Researcher: The residue that stands out on this target, a protein-tyrosine-phosphatase, is a tryptophan in a loop. Here are the sequences.

Target: MKKVCFVCLGNICRSPMAEFVMKSMASPDELQVESRATSGWEHGNPIHHGTQSLLQQYQISYDTKKTSQQITSLDFEAFDYIIGMDSHNIRDLKQMSKHQWDSKIHLFIEGGVPDPWYTGDFEETYRLVKAGCQHWLSQISAEHESHVEIDE

Starting binder: QSLEERFERLAEEARRQSDDPEDFEDFMESQLRKLEREARRNGLEEEFRRVHDAHREEFREAYQRFRARHSSSSRRQQ

Computed backbone of the complex, before any changes:
């Protein structure tokens, strides 16, 4: 079972959306999905109301008790994929881990996902997040199948 | 300068310092992290959160105006 962590600056807009969108696409028996922040800026704050409204609009279940958490050294070790929502996230993740875990750190999509905290466009964010989650789920599933075939 | 006064100038500084929307976001992120650290050192974390939230819409509008101008300039230069 693979463990995936989506990461953005605040862990209230983009990465929680990616977390729950991907969870809606896969069973918890197949994939563990979580999300974190690079900063402590929003620590303990709930998912942004814009992201909550969008998840509700598309009938995507989410944990209403989830709060923002900054990524820890234990997280870097535990997750198989650490996926930053934009290039700033990637830079921060590599610096925070002192480049120890660069092979696990990936950009979500080329060009990144614009921060709806600034754009106000949660529909644009959802469109990009949905497409990126579909892509990552395919990539992770293909990698898992390849390992199983080799070991058999 | 008070925390409120620094927030009031931030979007205009970002506009002046930035060449494109990514630079605008990078500048805002860098300055907000600096302000948050300073607020924490002075026991003003709750004030930082309050002032930051109060300026959210202003920052969003400033970014949208900057992004629109950048897109127009990029098309003409092509």
């Amino acid at each position: 079972m693979k463990k995936v962590c989506f990461v953005c600056l605040g862990n209230i807009c983009r990465s929680p959306m990616a977390e729950f969108v991907m969870k809606s696409m896969a069973s918890p028996d197949e994939l563990q999905v979580e999300s974190r922040a690079t900063s402590g800026w929003e620590h303990g704050n709930p998912i942004h109301h814009g992201t909550q409204s969008l998840l509700q609009q598309y009938q995507i279940s989410y944990d209403t008790k989830k709060t923002s958490q900054q990524i820890t050294s234990l997280d870097f070790e535990a997750f198989d994929y650490i996926i930053g929502m934009d290039s700033h996230n990637i830079r921060d993740l590599k610096q925070m881990s002192k480049h120890q875990w660069d092979s696990k750190i990936h950009l979500f999509i080329e060009g990144g996902v614009p921060d709806p905290w600034y754009t106000g466009d949660f529909e644009e964010t959802y469109r990009l997040v949905k497409a990126g989650c579909q892509h990552w789920l395919s990539q992770i599933s293909a990698e898992h199948e390849s390992h199983v075939e080799i070991d058999e | 300068q008070s925390l409120e006064e620094r927030f009031e100038r931030l979007a205009e500084e970002a506009r002046r310092q930035s060449d494109d929307p990514e630079d605008f976001e990078d500048f805002m992120e860098s300055q907000l992290r600096k302000l948050e650290r300073e607020a924490r050192r002075n026991g003003l974390e709750e004030e930082f959160r309050r002032v930051h939230d109060a300026h959210r819409e202003e920052f969003r509008e400033a970014y949208q105006r900057f992004r629109a101008r950048h897109s127009s300039s990029s098309r003409r230069q092509q």

That tryptophan is W41, and the site around it also takes in target loop residues such as L9, E42 and N45, and helix residues H88, D92, W117 and Y118. The enzyme removes phosphate from tyrosines in proteins. What do we know about the binder's pose?

Modeller: The starting binder, our first template, has no placement we can trust, so I can't say what its side chains touch. Nothing here is measured in a binding experiment: poses and outcomes alike come from a structure prediction model.

Researcher: Consider E22D/R56V. E22 is in the binder's helix 2 and R56 in helix 3, with contacts unknown. Does the pair raise, lower or preserve binding to the target?

Modeller: It lowers predicted binding, so the template stands. The variant has no reliable pose either. E22D keeps its charge, while R56V swaps a long positive side chain for a short nonpolar one, so the second replacement is the likelier cause, though the pair doesn't prove it.

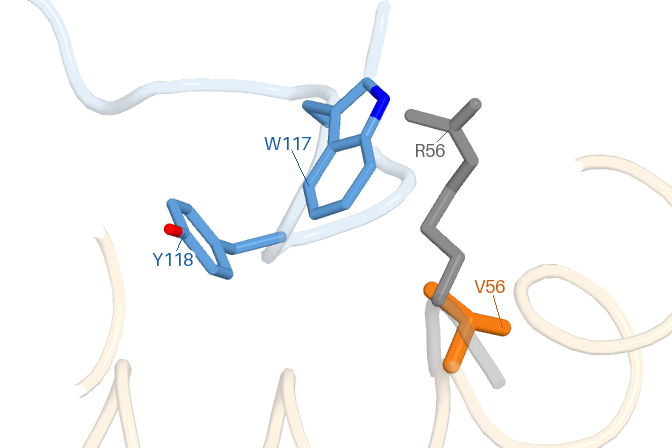
R56V in close-up, with the old side chain gray, the new one orange and the target's W117 and Y118 blue. These views use one predicted model apiece and draw its polar contacts as dashes; the description keeps to bonds found in a majority of the models.

Researcher: I would like to know how E25G/Y63H compares with the template in its affinity for the target. E25 is in helix 2 and Y63 in helix 3, again with no dependable contacts.

Modeller: It is predicted to fall short of the template, which we keep. The new pose is uncertain too. Glycine makes a helix more flexible and histidine has a smaller ring than tyrosine; either could contribute, and the variant can't separate them.

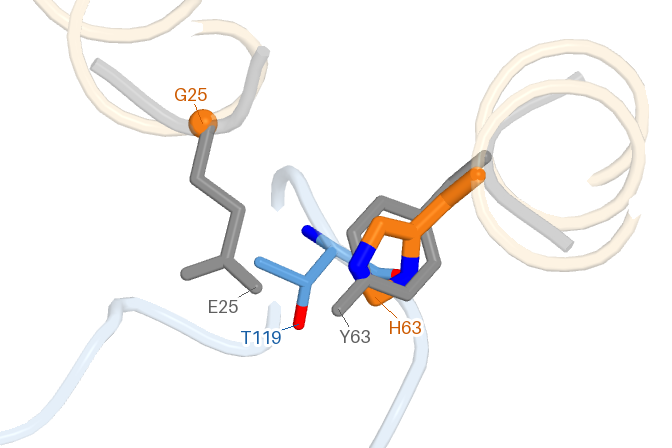
Y63H in close-up, beside the target's T119.

Researcher: Is binding to the target preserved in M28R/R60E? M28 is a nonpolar residue in helix 2 and R60 a positive one in helix 3. What they touch is unresolved.

Modeller: No, it's predicted to be reduced, and the template is unchanged. With no trustworthy contacts before or after, I can only note that R60E reverses a charge while M28R introduces one. Either might be responsible.

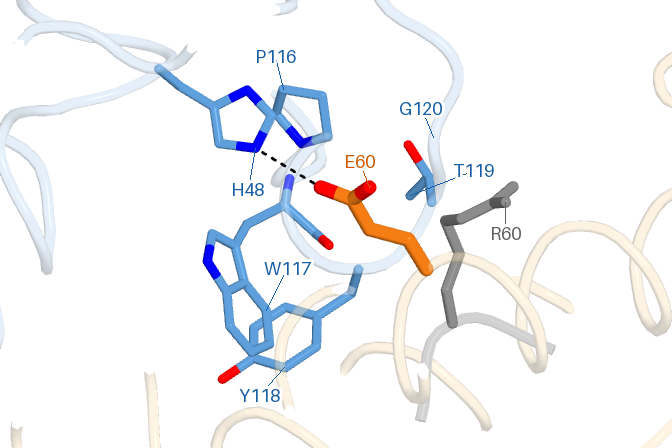
R60E in close-up, with the target's W117, Y118 and T119 among the residues drawn.

Researcher: Then take R60 alone. Is R60L, which keeps some bulk but drops the charge, predicted to be the better binder? The template still gives us no contacts for R60.

Modeller: No, it's predicted worse, and R60 stays. The pose remains unclear, but this replacement stands alone, so the loss belongs to position 60. Glutamate and leucine both remove the positive charge, which may be what matters.

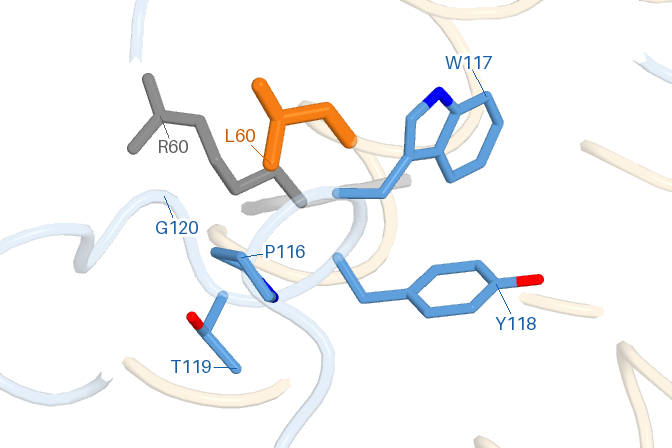
R60L in close-up, near the target's P116, W117 and Y118.

Researcher: Does E22D lose affinity for the target when it is made by itself? It shortens an acidic side chain in helix 2, and E22's surroundings are still unknown.

Modeller: No, predicted affinity is about the same. We don't carry it forward, and D22 has no firm contacts to report. The charge is kept, which may be why little changes. It also shifts suspicion for the E22D/R56V loss onto R56V.

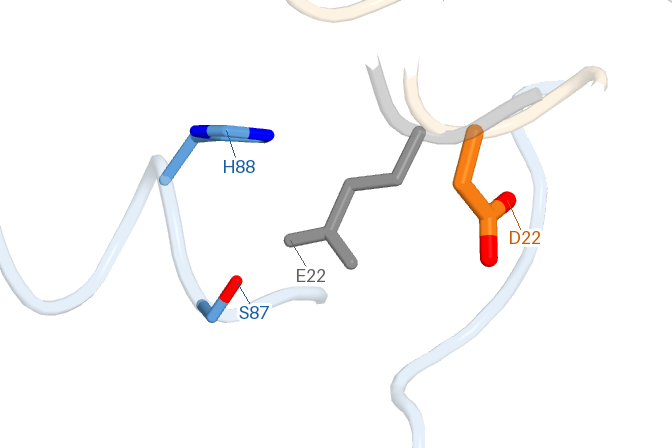
E22D in close-up, with the target's S87 and H88.

Researcher: Consider R67E, towards the end of helix 3. It turns a positive side chain negative, and we have no reliable partner for R67. Does it raise, lower or preserve binding?

Modeller: It roughly preserves it, by prediction, and the template keeps R67. The pose is no clearer than before. Since a full charge reversal costs so little, position 67 probably contributes little to binding.

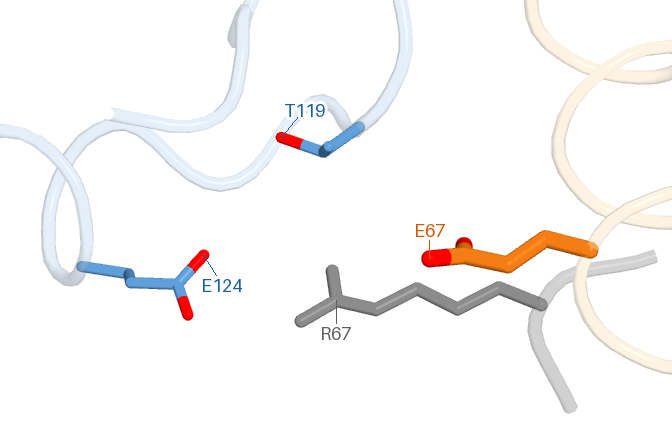
R67E in close-up, with the target's T119 and E124.

Researcher: How does F48W compare with the template in its affinity for the target? F48 sits near the start of helix 3, its contacts unresolved, and the replacement trades one aromatic ring for a larger ring system.

Modeller: It is predicted to fall short, so F48 stays. W48 has no settled contacts either. Both residues are aromatic and largely nonpolar, so the extra size is the likeliest problem, but the poses don't show a clash.

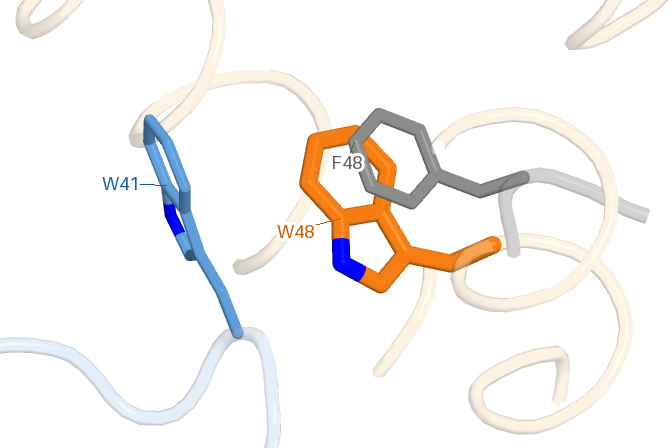
F48W in close-up, facing the target's W41.

Researcher: Is binding preserved in E29Y/H52E? E29 is in helix 2 and H52 in helix 3. One replacement removes a negative charge and the other adds one, with no trusted contacts to guide us.

Modeller: No, predicted binding is reduced, and neither replacement is kept. The new placement is also too uncertain to read. The variant changes charge at two positions and can't say which matters more.

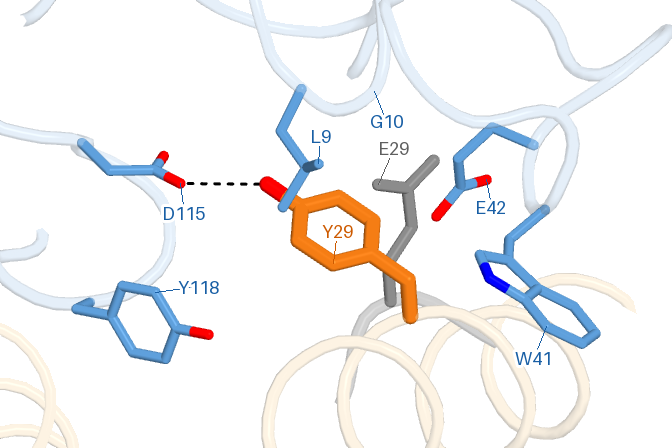
E29Y in close-up, with the target's L9, W41, D115 and Y118 among the residues drawn.

Researcher: Is R33E/R49W predicted to be the better binder? It replaces two arginines, one in helix 2 and one in helix 3. Neither has an established partner on the target.

Modeller: No, it's predicted worse, and both arginines remain. The pose is still unsettled, so no contact explains the drop. R33E reverses a charge and R49W exchanges one for a bulky aromatic, and their effects can't be told apart.

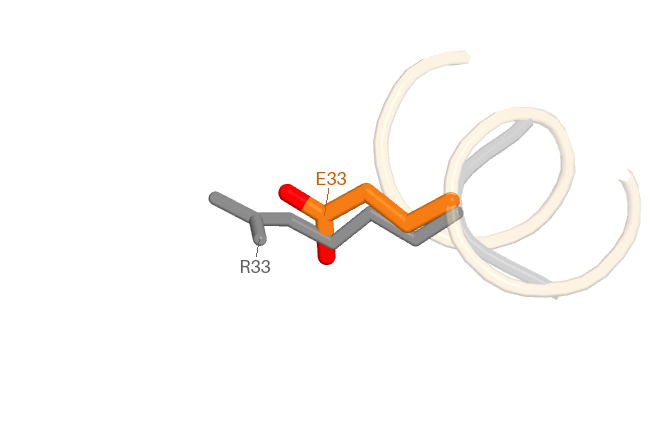
R33E in close-up, with no target residue close enough to be drawn.

Researcher: Does E29R/H52P lose affinity for the target? These are the same two positions as in E29Y/H52E, now with a charge reversal in helix 2 and a proline in helix 3. The template's contacts there are still open.

Modeller: Yes, predicted affinity is lost, and the template holds. There is no dependable new pose. Proline disrupts helices, so H52P is a reasonable suspect, but E29R may also contribute.

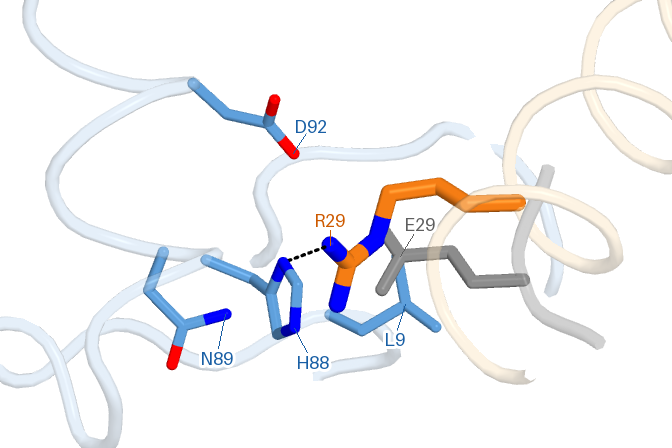
E29R in close-up, near the target's L9, H88 and D92.

Researcher: Consider Y63P, also in helix 3 but on its own. Y63's contacts are unknown. Does it raise, lower or preserve binding?

Modeller: It lowers it, according to the prediction, so Y63 stays. P63 can't be placed with confidence. Proline both interrupts the helix and removes the tyrosine ring, and here the loss can be assigned to position 63.

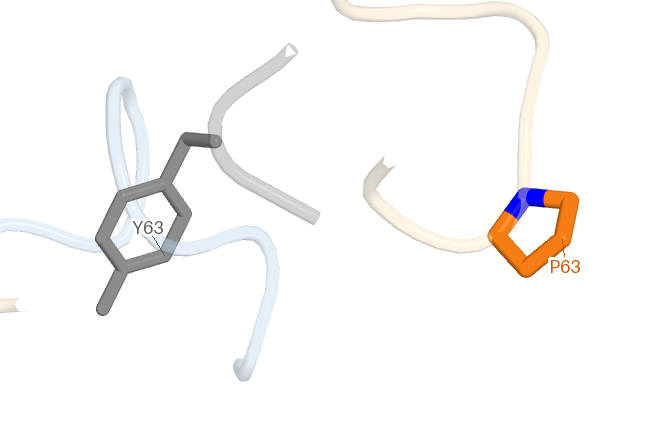
Y63P in close-up, with no target residue close enough to be drawn.

Researcher: And how does R33G/Y63K compare with the template? One replacement strips a side chain from helix 2, the other puts a positive, flexible chain where Y63 was. Neither old residue has a known contact.

Modeller: It is predicted to fall short, and we retain R33 and Y63. The pose remains unreliable. Every replacement tried at Y63 so far gives up the tyrosine ring and does worse, which hints that the ring is useful, although R33G may share the blame here.

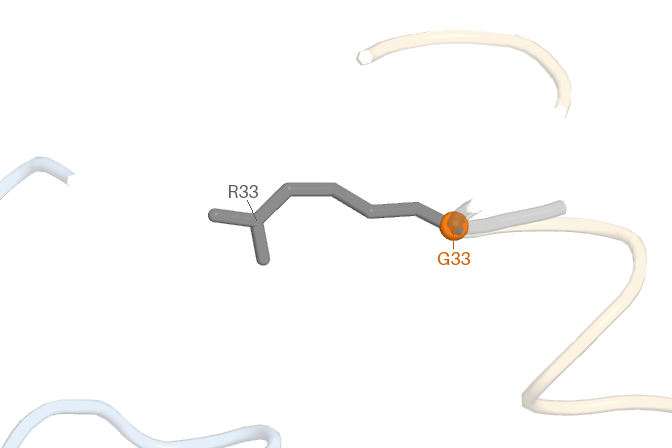
R33G in close-up, with no target residue close enough to be drawn.

Researcher: Is binding to the target preserved in R56K? It returns to position 56 in helix 3 and keeps the positive charge on a different side chain. We still can't say what R56 touches.

Modeller: Preserved and, by prediction, greatly improved. R56K joins the template, and the pose is now clear enough to read. K56 forms a salt bridge with the target's E42 and lies against its W117. A positive charge suits E42, but arginine has one too, so the contacts don't explain why lysine does so much better.

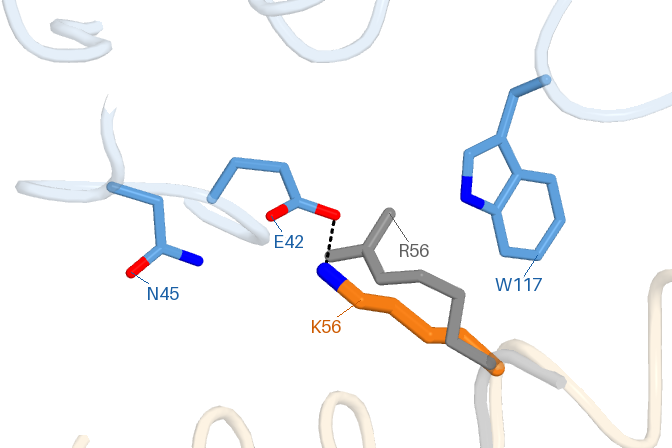
R56K in close-up, with the target's E42, N45 and W117.

Researcher: Now we can discuss contacts. In the K56 template, E25 rests against the target's Y118 and H52 against its W41. Is E25I/H52Y predicted to be the better binder?

Modeller: Yes, it's predicted better, and both replacements enter the template. I25 still rests against Y118. Y52 keeps W41, also contacts E42 and hydrogen-bonds to it. Nearby, the binder's E29 now touches W41, losing its hydrogen bond to H88 but also its unfavorable closeness to D92. Tyrosine offers both an aromatic ring and a polar group, which may suit W41 and E42, but the gain belongs to the pair.

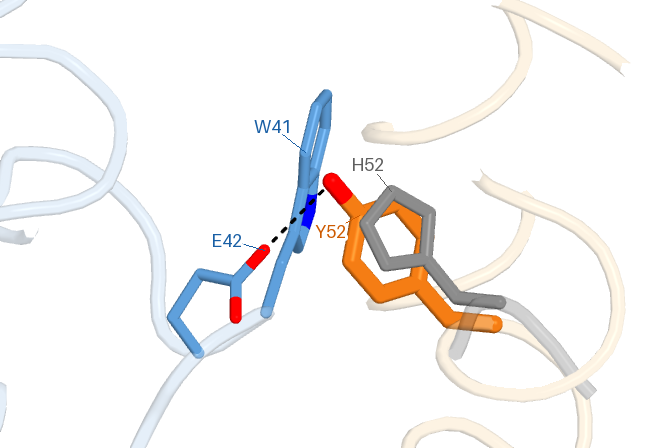
H52Y in close-up, with the target's W41 and E42.

Researcher: Does D26E/E36N lose affinity? Both are in helix 2. D26 only just reaches the target's H88, whereas E36 lies along W41, hydrogen-bonds to it, and makes another hydrogen bond to the backbone of G40.

Modeller: Yes, predicted affinity is lost, so D26 and E36 stay. E26 makes fuller contact with H88, but N36 keeps only its contact with W41 and loses both hydrogen bonds. Asparagine is shorter and uncharged, so E36N is the likelier cause, though the two aren't tested apart.

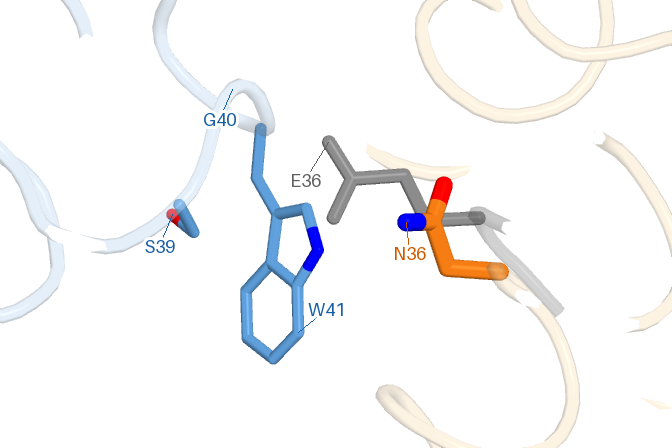
E36N in close-up, with the target's S39, G40 and W41.

Researcher: Consider R33F. In the current template, R33 of helix 2 lies against the target's W41 and forms a salt bridge with its D92. The replacement gives up that charge for an aromatic ring. Does it raise, lower or preserve binding?

Modeller: It raises predicted binding, and F33 becomes part of the template. The salt bridge goes, but F33 keeps W41 and adds contacts with L9 and S39. Nonpolar aromatic surface probably suits W41 and L9 well enough to outweigh the lost charge pair.

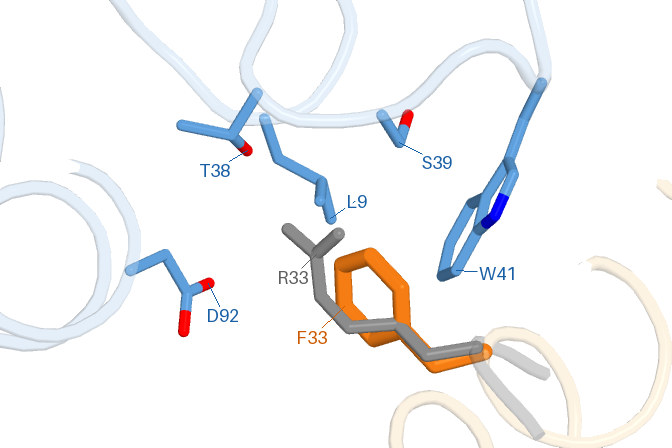
R33F in close-up, with the target's L9, S39, W41 and D92 among the residues drawn.

Researcher: How does E29V/D53H compare with the template? E29 in helix 2 touches the target's L9 and W41 and hydrogen-bonds to Y118, though it sits near the like-charged D115. D53 in helix 3 hydrogen-bonds to N45 but lies close to E42, also negative.

Modeller: It is predicted to fall far short, so E29 and D53 stay. V29 keeps only L9. H53 swaps the N45 bond for one to the backbone of W41. D26 gains a hydrogen bond to H88, but Y52 loses its contacts with E42, and K56 no longer lies against that residue. Removing two acids relieves the like-charge closeness, yet the lost polar contacts probably cost more. The variant can't divide the blame.

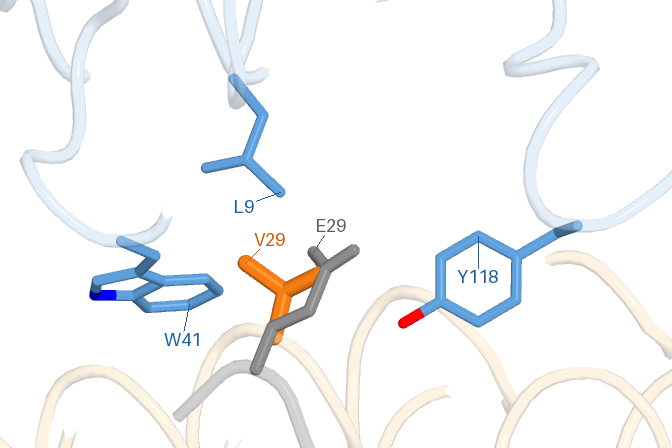
E29V in close-up, with the target's L9, W41 and Y118.

Researcher: So which design stands at the end?

Modeller: The template carrying E25I/R33F/H52Y/R56K, predicted to be far better than the starting binder and with a confidently modelled interface.

Final binder: QSLEERFERLAEEARRQSDDPEDFIDFMESQLFKLEREARRNGLEEEFRRVYDAHKEEFREAYQRFRARHSSSSRRQQ

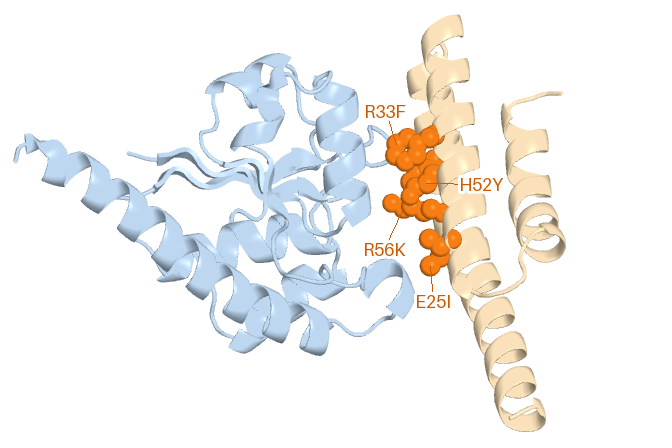
The whole final complex, target pale blue and binder pale orange, with the side chains that differ from the start as orange spheres.

Researcher: What does this target want from a binder?

Modeller: The predictions favor a binder that surrounds W41. L32, F33, E36, F48 and Y52 all touch it, as does E29. Position 33 favors an aromatic: phenylalanine improves on arginine, while glutamate and glycine appear only in weaker pairs. Phenylalanine is also preferred to tryptophan at 48. At 52, tyrosine is in the improved pair, and glutamate and proline are in poorer ones.

Researcher: And where should polar or charged groups go?

Modeller: Position 56 wants lysine, facing E42 and W117. Position 60 favors arginine, which lies against W117; both glutamate and leucine do worse there. E36 is worth keeping for its hydrogen bonds to G40 and W41, and E29 and D53 for theirs to Y118 and N45, even with acidic neighbors. The evidence for those three comes from paired replacements, so it is less certain.

Researcher: That leaves Y118.

Modeller: I25 and Y63 rest against it, and Q64 hydrogen-bonds to its backbone. Keep the tyrosine at 63, and treat isoleucine at 25 as promising, since it was only tested alongside H52Y. Avoid proline within helix 3, and don't assume that removing a like-charge neighbor helps if it also costs a hydrogen bond. Positions 22 and 67 look tolerant of the changes tried.